# Side-chain swaps in a minibinder for DNA polymerase III subunit epsilon

The target is DNA polymerase III subunit epsilon.

Target sequence: MSMTRQIVLDTETTGINPRLGNRIIEIGCVEIVNRKLTGNNFHCYINPERDSEEGALAVHGLTTEFLKDKPVFAQIADEFLGYVKGAELVIHNAPFDMGFLNAEFELLGRGSFDQYVGNVIDSLVKAKELHPGKRNSLDALCDRYEISNAHRKLHGALLDAELLADVFLAMSRGQNSFISLEEEVEVVVQHTQVSEEDSGPLSIIVRRVTNEEQAQHEKSLEDIGKNGSSLWISSQQTATETQ

Starting binder sequence: MTEEQAIRILDKIQLEARREVPDFEPYYYDDVEIKYEYDENGEVVKATMLPKDPNGPDWYMIEFTKLKPSN

All the structures and binding effects that follow are predicted by computation, and none has been measured.

## Variant 1

Can you tell me whether swapping binder lysine 12 to tyrosine and glutamate 63 to asparagine gains or loses predicted affinity, with the starting design as the baseline?

Prediction: It loses a great deal, so the baseline stays.

In the baseline, binder Lys12 reaches from the helix to target Val194 and forms a salt bridge with target Glu196. Binder Glu63, in the third strand, pairs its backbone with target Ile205. The variant cannot be placed reliably on the target. Losing the salt bridge may contribute, as may asparagine's weak preference for strands.

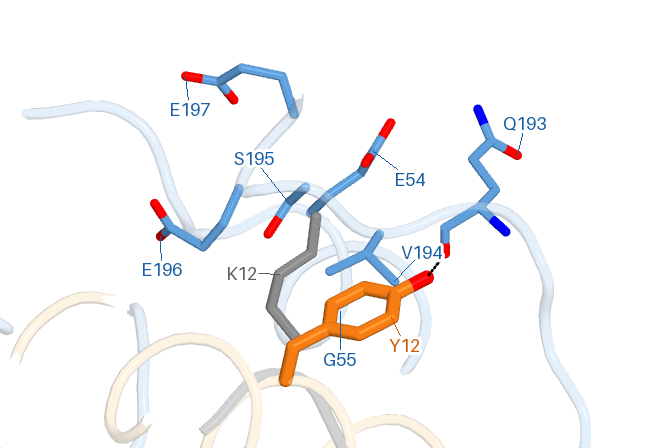
Lysine 12 to tyrosine, with the old side chain gray, the new one orange, and target residues including Val194 and Glu196 blue. Each close-up shows one of several predicted models, with close polar atoms joined by dashes; a bond that most other predictions lack is treated as absent in the text.

## Variant 2

True or false: relative to the baseline, swapping binder glutamate 25 to tryptophan and isoleucine 62 to methionine is expected to favor binding?

Prediction: False; it would strongly disfavor binding.

Binder Glu25 sits in a loop, grazing target His92, Asn93, Leu124 and Ser137, while binder Ile62 rests against target Val206. After the swaps, no dependable binding arrangement emerges. Tryptophan may suit those largely polar surroundings poorly, or flexible methionine may support the third strand less well than isoleucine.

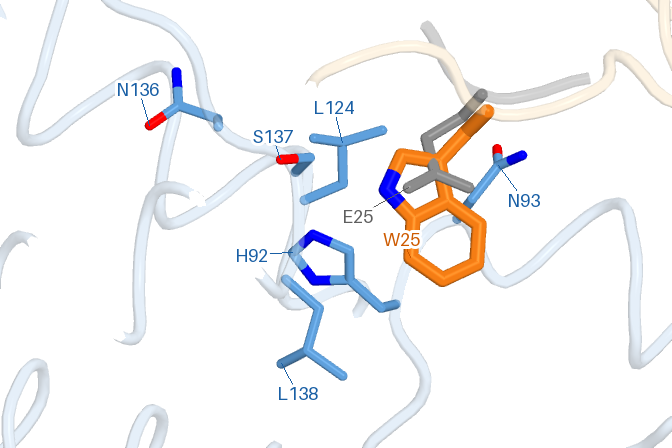
Glutamate 25 to tryptophan, with target His92, Asn93, Leu124 and Ser137.

## Variant 3

In what direction, if any, would swapping binder arginine 18 to methionine and glycine 56 to valine move modelled binding?

Prediction: Upward. Both swaps enter the baseline.

On the binder's helix, Met18 keeps arginine's contact with target Val59 but gives up its hydrogen bond to target His155. In a binder loop, Val56 makes a backbone hydrogen bond to target Gln214, where glycine has no lasting contact. Elsewhere, binder Ile9 meets target Glu196, binder Asp11 meets target Ile16, and binder Asp23 bonds to the backbone of target Asn136. Nonpolar methionine plausibly suits its valine neighbor, and replacing glycine may steady the loop, but neither swap is tested alone.

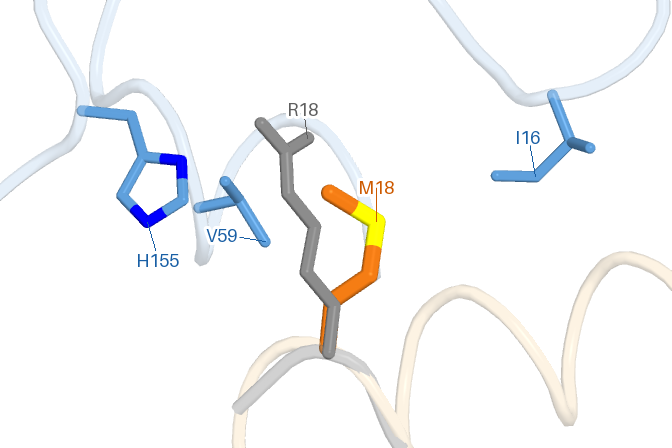
Arginine 18 to methionine, with target Ile16, Val59 and His155.

## Variant 4

Does predicted affinity rise or fall when we swap binder glutamate 25 to valine and lysine 52 to aspartate?

Prediction: It falls steeply.

In this baseline, binder Glu25 lies against target Asn93 and Leu124, while binder Lys52, in another loop, has no regular target partner. The variant's position on the target is uncertain. As with tryptophan, removing a polar group beside target Asn93 may hurt, although the charge reversal at position 52 could also matter.

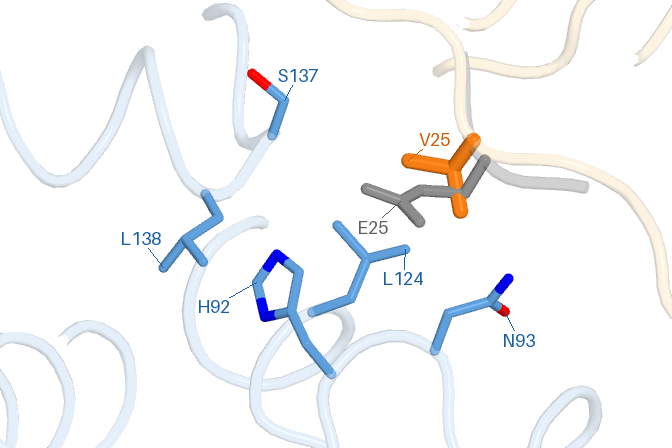
Glutamate 25 to valine, with target His92, Asn93 and Leu124.

## Variant 5

True or false: swapping binder leucine 50 to glutamine and tyrosine 60 to tryptophan is predicted to favor binding?

Prediction: True. Both swaps are carried forward in the baseline.

In the binder's third strand, Trp60 covers target Val206, Arg207 and Arg208, just as tyrosine does. In the second strand, Gln50 drops leucine's faint contact with target Ile233. Binder Pro54 now meets target His217, and binder Asp58 gains a backbone hydrogen bond to target Gln214 while losing its salt bridge with target Arg208. The larger ring may bury more of the valine and the arginine stems, though the gain belongs to the pair of swaps.

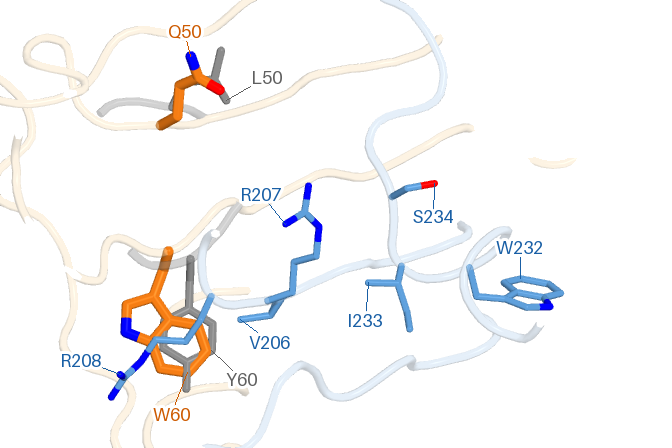
Tyrosine 60 to tryptophan and leucine 50 to glutamine, with target Val206, Arg207, Arg208 and Ile233.

## Variant 6

Which way, if at all, does computed binding move on swapping binder lysine 12 to glutamine and glutamate 63 to methionine?

Prediction: Sharply downward.

Binder Lys12 now only brushes target Val194 and Glu196, and binder Glu63 holds target Ile205 through its backbone. These contacts hardly explain why the variant finds no convincing placement. The same positions change together in variant 1, so their effects remain entangled.

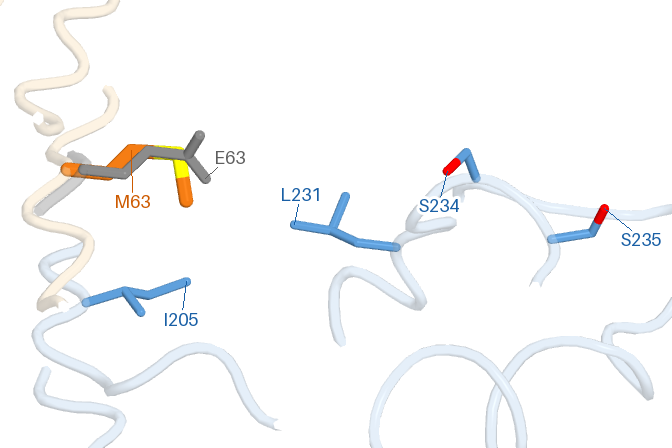
Glutamate 63 to methionine, with target Ile205, Leu231 and Ser234.

## Variant 7

Should we expect a gain or a loss of affinity from swapping binder aspartate 23 to threonine and glutamate 37 to glutamine?

Prediction: A large loss.

From its loop, binder Asp23 engages the target closely: it nestles against Arg135 and Asn136, hydrogen-bonds to the backbones of Asn136 and Ser137, and forms a salt bridge with Arg208. Binder Glu37, in the first strand, makes no sustained contact. The variant yields no trustworthy complex, probably because neutral threonine cannot replace the carboxylate in that network.

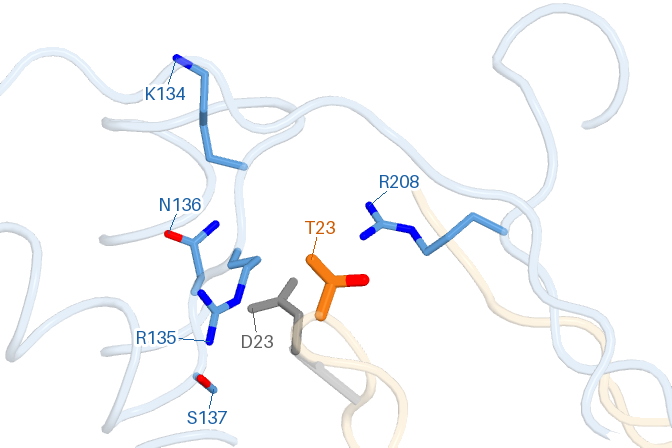
Aspartate 23 to threonine, with target Arg135, Asn136, Ser137 and Arg208.

## Variant 8

True or false: swapping binder proline 22 to valine and glutamate 25 to phenylalanine would improve predicted binding?

Prediction: False; it would weaken it greatly.

Binder Val22 loses proline's light touch on target Arg135. Binder Phe25 only skims target Asn93 and lacks glutamate's contact with target Leu124. The binder shifts, and its Met18, Val21 and Pro26 leave target Val59, Val206 and Ile16 respectively, although its Asp58 regains the salt bridge with target Arg208. Nonpolar residues both small and large fare badly at position 25, suggesting that polarity matters, but each comes with another swap.

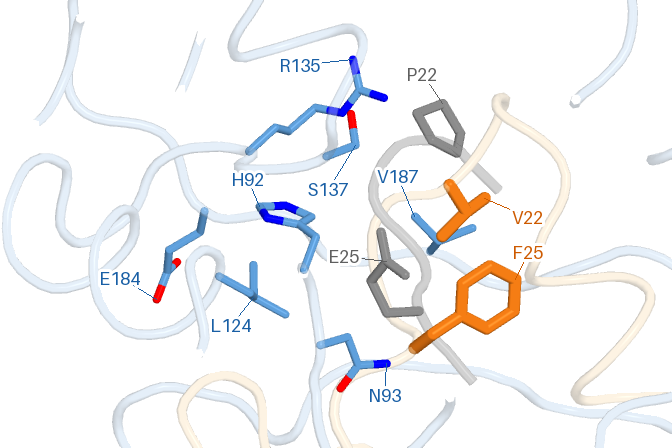
Glutamate 25 to phenylalanine and proline 22 to valine, with target Asn93, Leu124 and Arg135.

## Variant 9

In what direction, if any, would swapping binder alanine 17 to glycine and tyrosine 29 to phenylalanine move predicted binding?

Prediction: Downward.

Without alanine's methyl group, binder Gly17 loses target Val206 and may loosen the helix. In the binder's loop, Tyr29 spans target Asn17, Pro18 and Arg19, whereas Phe29, lacking the hydroxyl, keeps only Asn17. Binder Asp30 gains a salt bridge with target Arg19, but binder Pro54 leaves target His217. Either trimmed side chain could account for the decline.

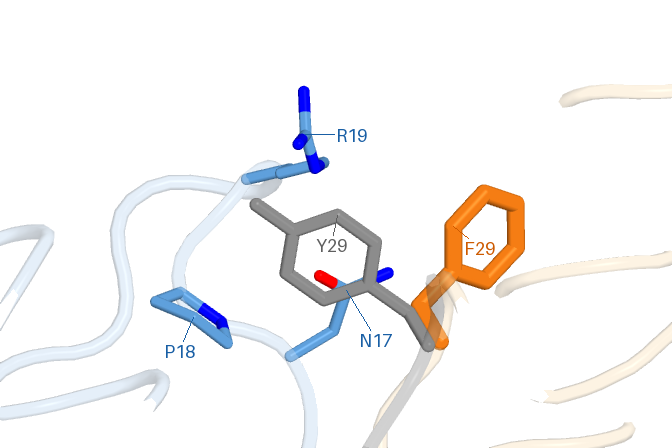
Tyrosine 29 to phenylalanine, with target Asn17, Pro18 and Arg19.

## Variant 10

Can you tell me whether swapping binder isoleucine 7 to valine and aspartate 39 to alanine gains or loses modelled affinity?

Prediction: Neither; affinity is about the same, and the baseline stays.

On the binder's helix, Val7 sheds isoleucine's marginal contact with target Asn17. Position 39, in the first strand, has no steady partner either way. Binder Asp30 gains a salt bridge with target Arg19, while binder Val56 loses its bond to target Gln214. Both swapped positions appear peripheral.

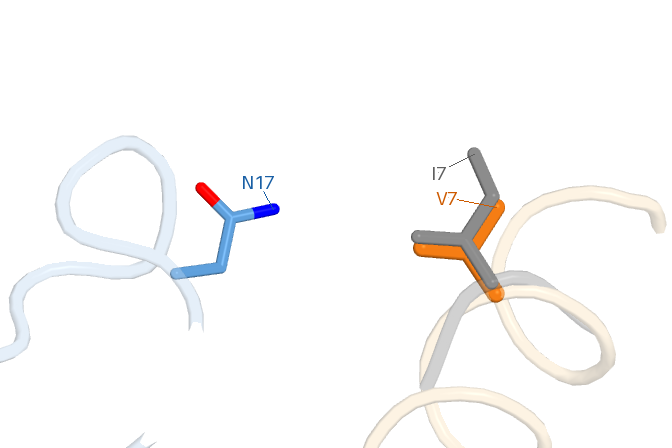
Isoleucine 7 to valine, with target Asn17.

## Variant 11

True or false: swapping binder lysine 46 to arginine and aspartate 58 to threonine is expected to favor binding?

Prediction: False; it would disfavor binding.

Binder Asp58, in a loop, leans on target Arg208, hydrogen-bonds to the backbone of target Gly133, and bonds through its own backbone to target Gln214. Thr58 keeps none of this, and binder Val21 and Pro54 also lose contacts. Position 46, in the second strand, engages the target with neither side chain, so losing aspartate is the likelier cause.

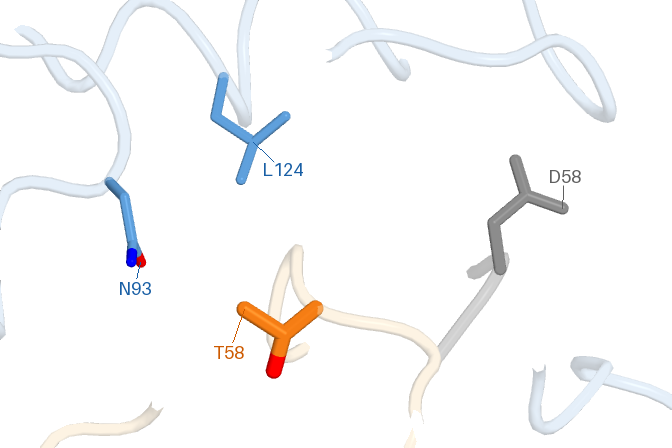
Aspartate 58 to threonine, with the old binder laid onto the new pose and target Asn93 and Leu124 drawn.

## Variant 12

Where, if anywhere, does computed binding go on swapping binder aspartate 23 to leucine and glutamate 40 to alanine?

Prediction: Far downward.

Leucine branches much as aspartate does, but its side chain can neither pair with target Arg208 nor accept hydrogen bonds from target Asn136 and Ser137. The variant has no well-defined placement. Since binder Glu40 sits in a loop without lasting target contact, suspicion falls on position 23.

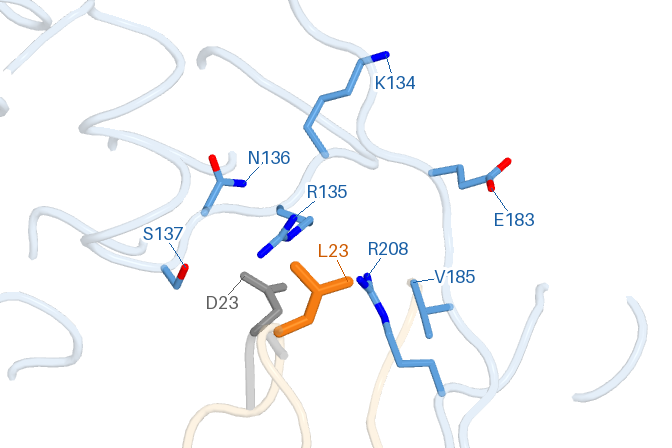
Aspartate 23 to leucine, with target Arg135, Asn136, Ser137 and Arg208.

## Variant 13

Is predicted affinity gained or lost by swapping binder aspartate 23 to leucine and asparagine 55 to aspartate?

Prediction: Much of it is lost.

Binder Asn55, a loop residue, only grazes target Gln214 in the baseline. Again the variant cannot be positioned with confidence. Seeing the same outcome with a different companion swap strengthens the inference that Leu23 is responsible.

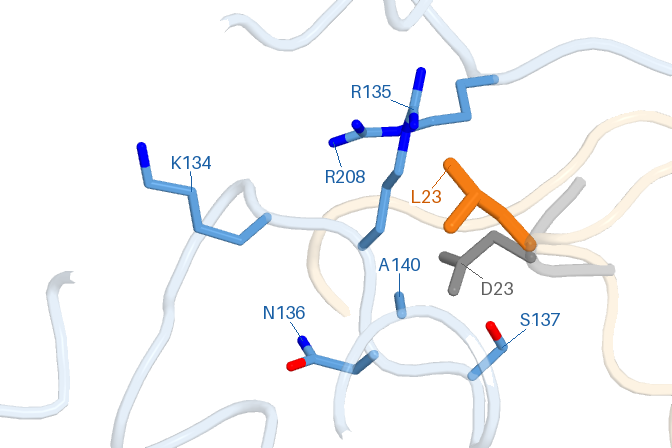
Aspartate 23 to leucine, with target Asn136, Ser137, Ala140 and Arg208.

## Variant 14

True or false: swapping binder aspartate 23 to arginine and proline 26 to leucine would favor modelled binding?

Prediction: False; it would heavily disfavor binding.

Binder Pro26 sits against target Ile16 and Phe96, with its backbone hydrogen-bonded to target Asn93. The variant gives no reliable structure of the complex. Arginine at position 23 may repel target Arg135 and Arg208, while removing proline may slacken the same loop.

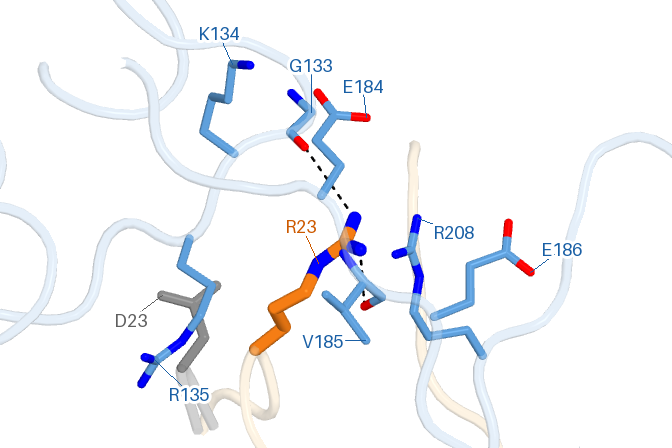
Aspartate 23 to arginine, with target Lys134, Arg135 and Arg208.

## Variant 15

In what direction, if any, would swapping binder proline 22 to lysine and glutamate 40 to leucine move expected binding?

Prediction: Downward.

Where binder Pro22 just brushes target Arg135, Lys22 presses against it, bringing positive charges together. Position 40 remains disengaged. Binder Val21, Pro54 and Val56 lose their holds on target Val206, His217 and Gln214 respectively, though binder Asp30 gains a salt bridge with target Arg19. Charge repulsion is a plausible cause.

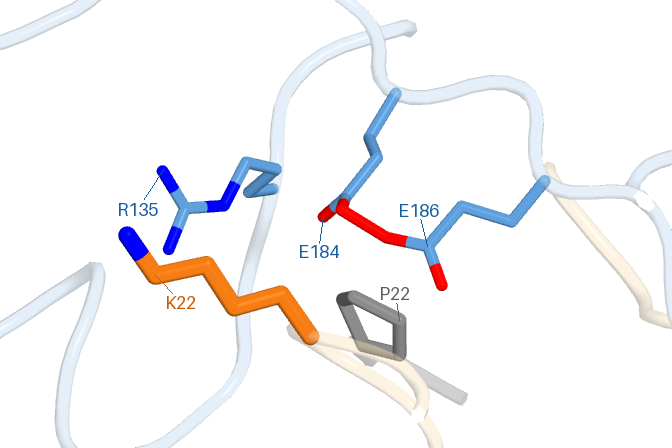
Proline 22 to lysine, with target Arg135, Glu184 and Glu186.

## Variant 16

Does the binder gain or lose computed affinity when we swap its glutamate 63 to glutamine and lysine 66 to phenylalanine?

Prediction: It loses affinity.

In the binder's third strand, Gln63 preserves the backbone pairing with target Ile205. Binder Phe66 keeps lysine's contact with target Leu202 and adds target Ser199 and Gly200. Yet the binder shifts, and its Pro57 leaves target Lys128. The local contacts do not explain the loss; touching more of the target need not help.

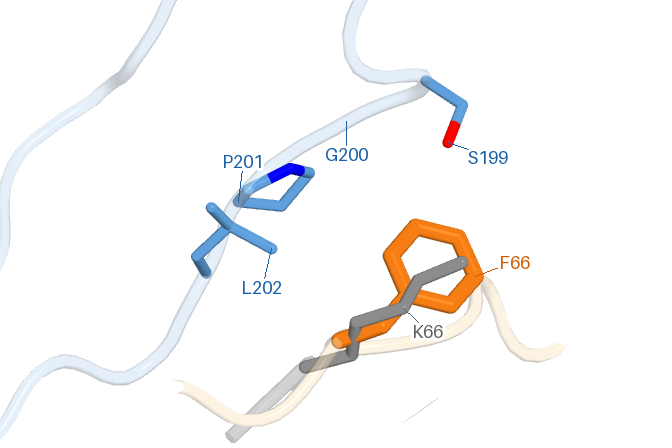
Lysine 66 to phenylalanine, with target Ser199, Gly200, Pro201 and Leu202.

## Variant 17

True or false: swapping binder aspartate 11 to asparagine and proline 26 to leucine is predicted to favor binding?

Prediction: False; binding would be far weaker.

Binder Asp11, on the helix, and binder Pro26 both touch target Ile16 in the baseline. The variant has no dependable fit. Leu26 here accompanies a large loss even with Asp23 intact, suggesting that proline's rigid ring shapes the loop, though Asn11 may share the blame.

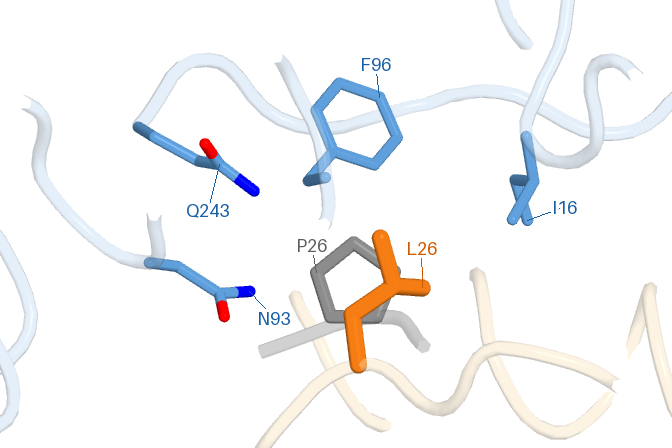
Proline 26 to leucine, with target Ile16, Asn93 and Phe96.

## Variant 18

Which way, if at all, would swapping binder isoleucine 13 to threonine and tyrosine 28 to arginine move predicted binding?

Prediction: Steeply downward.

Binder Ile13 reaches from the helix to target Ile204, and binder Tyr28 reaches from the loop to Pro95 and Gly99 on a target helix. The variant's placement is unresolved. Both swaps bring more polar groups to nonpolar surfaces, so either could be costly.

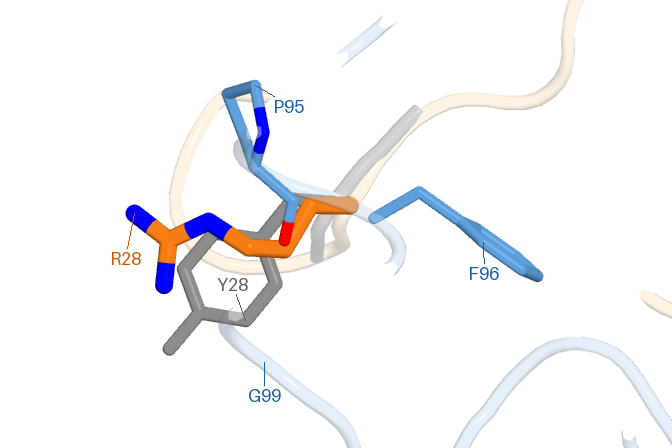
Tyrosine 28 to arginine, with target Pro95, Phe96 and Gly99.

## The best design and what the target wants

The best design is variant 5, predicted to bind far better than the start. It carries arginine 18 to methionine, leucine 50 to glutamine, glycine 56 to valine and tyrosine 60 to tryptophan.

Final binder sequence: MTEEQAIRILDKIQLEAMREVPDFEPYYYDDVEIKYEYDENGEVVKATMQPKDPNVPDWWMIEFTKLKPSN

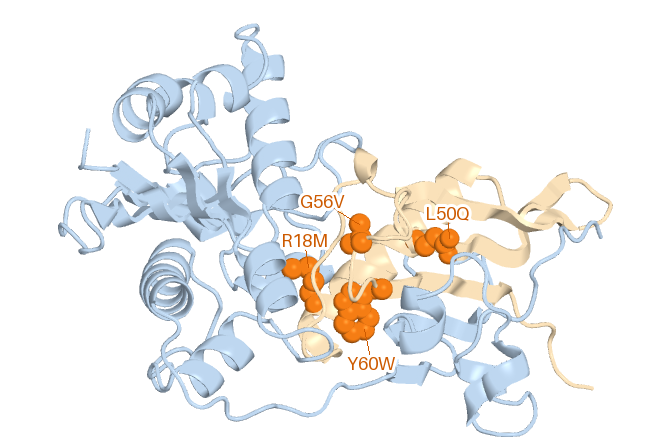
The whole final complex, target pale blue and binder pale orange, with side chains that differ from the start as orange spheres.

The predictions favor a binder that pairs backbone to backbone with the target between Pro201 and Val209, using binder Trp59, Met61, Glu63, Thr65 and Leu67, with a large aromatic ring at position 60. They also favor nonpolar helix residues, with binder Ile13, Ala17 and Met18 facing target Ile204, Val206 and Val59 respectively.

In the binder's loops, the clearest preference is for aspartate at 23, beside target Arg135 and Arg208. The favored design also has glutamate at 25, rigid proline at 26, tyrosines at 28 and 29, valine at 56 and aspartate at 58.

Because the swaps come in pairs, each preference is an inference. With that caution, the predictions argue against removing the binder's carboxylates at 23, 25, 58 or 63, replacing its Lys12, Pro22 or Pro26, putting positive charge beside target Arg135, or making the contacts at binder positions 13 and 28 more polar.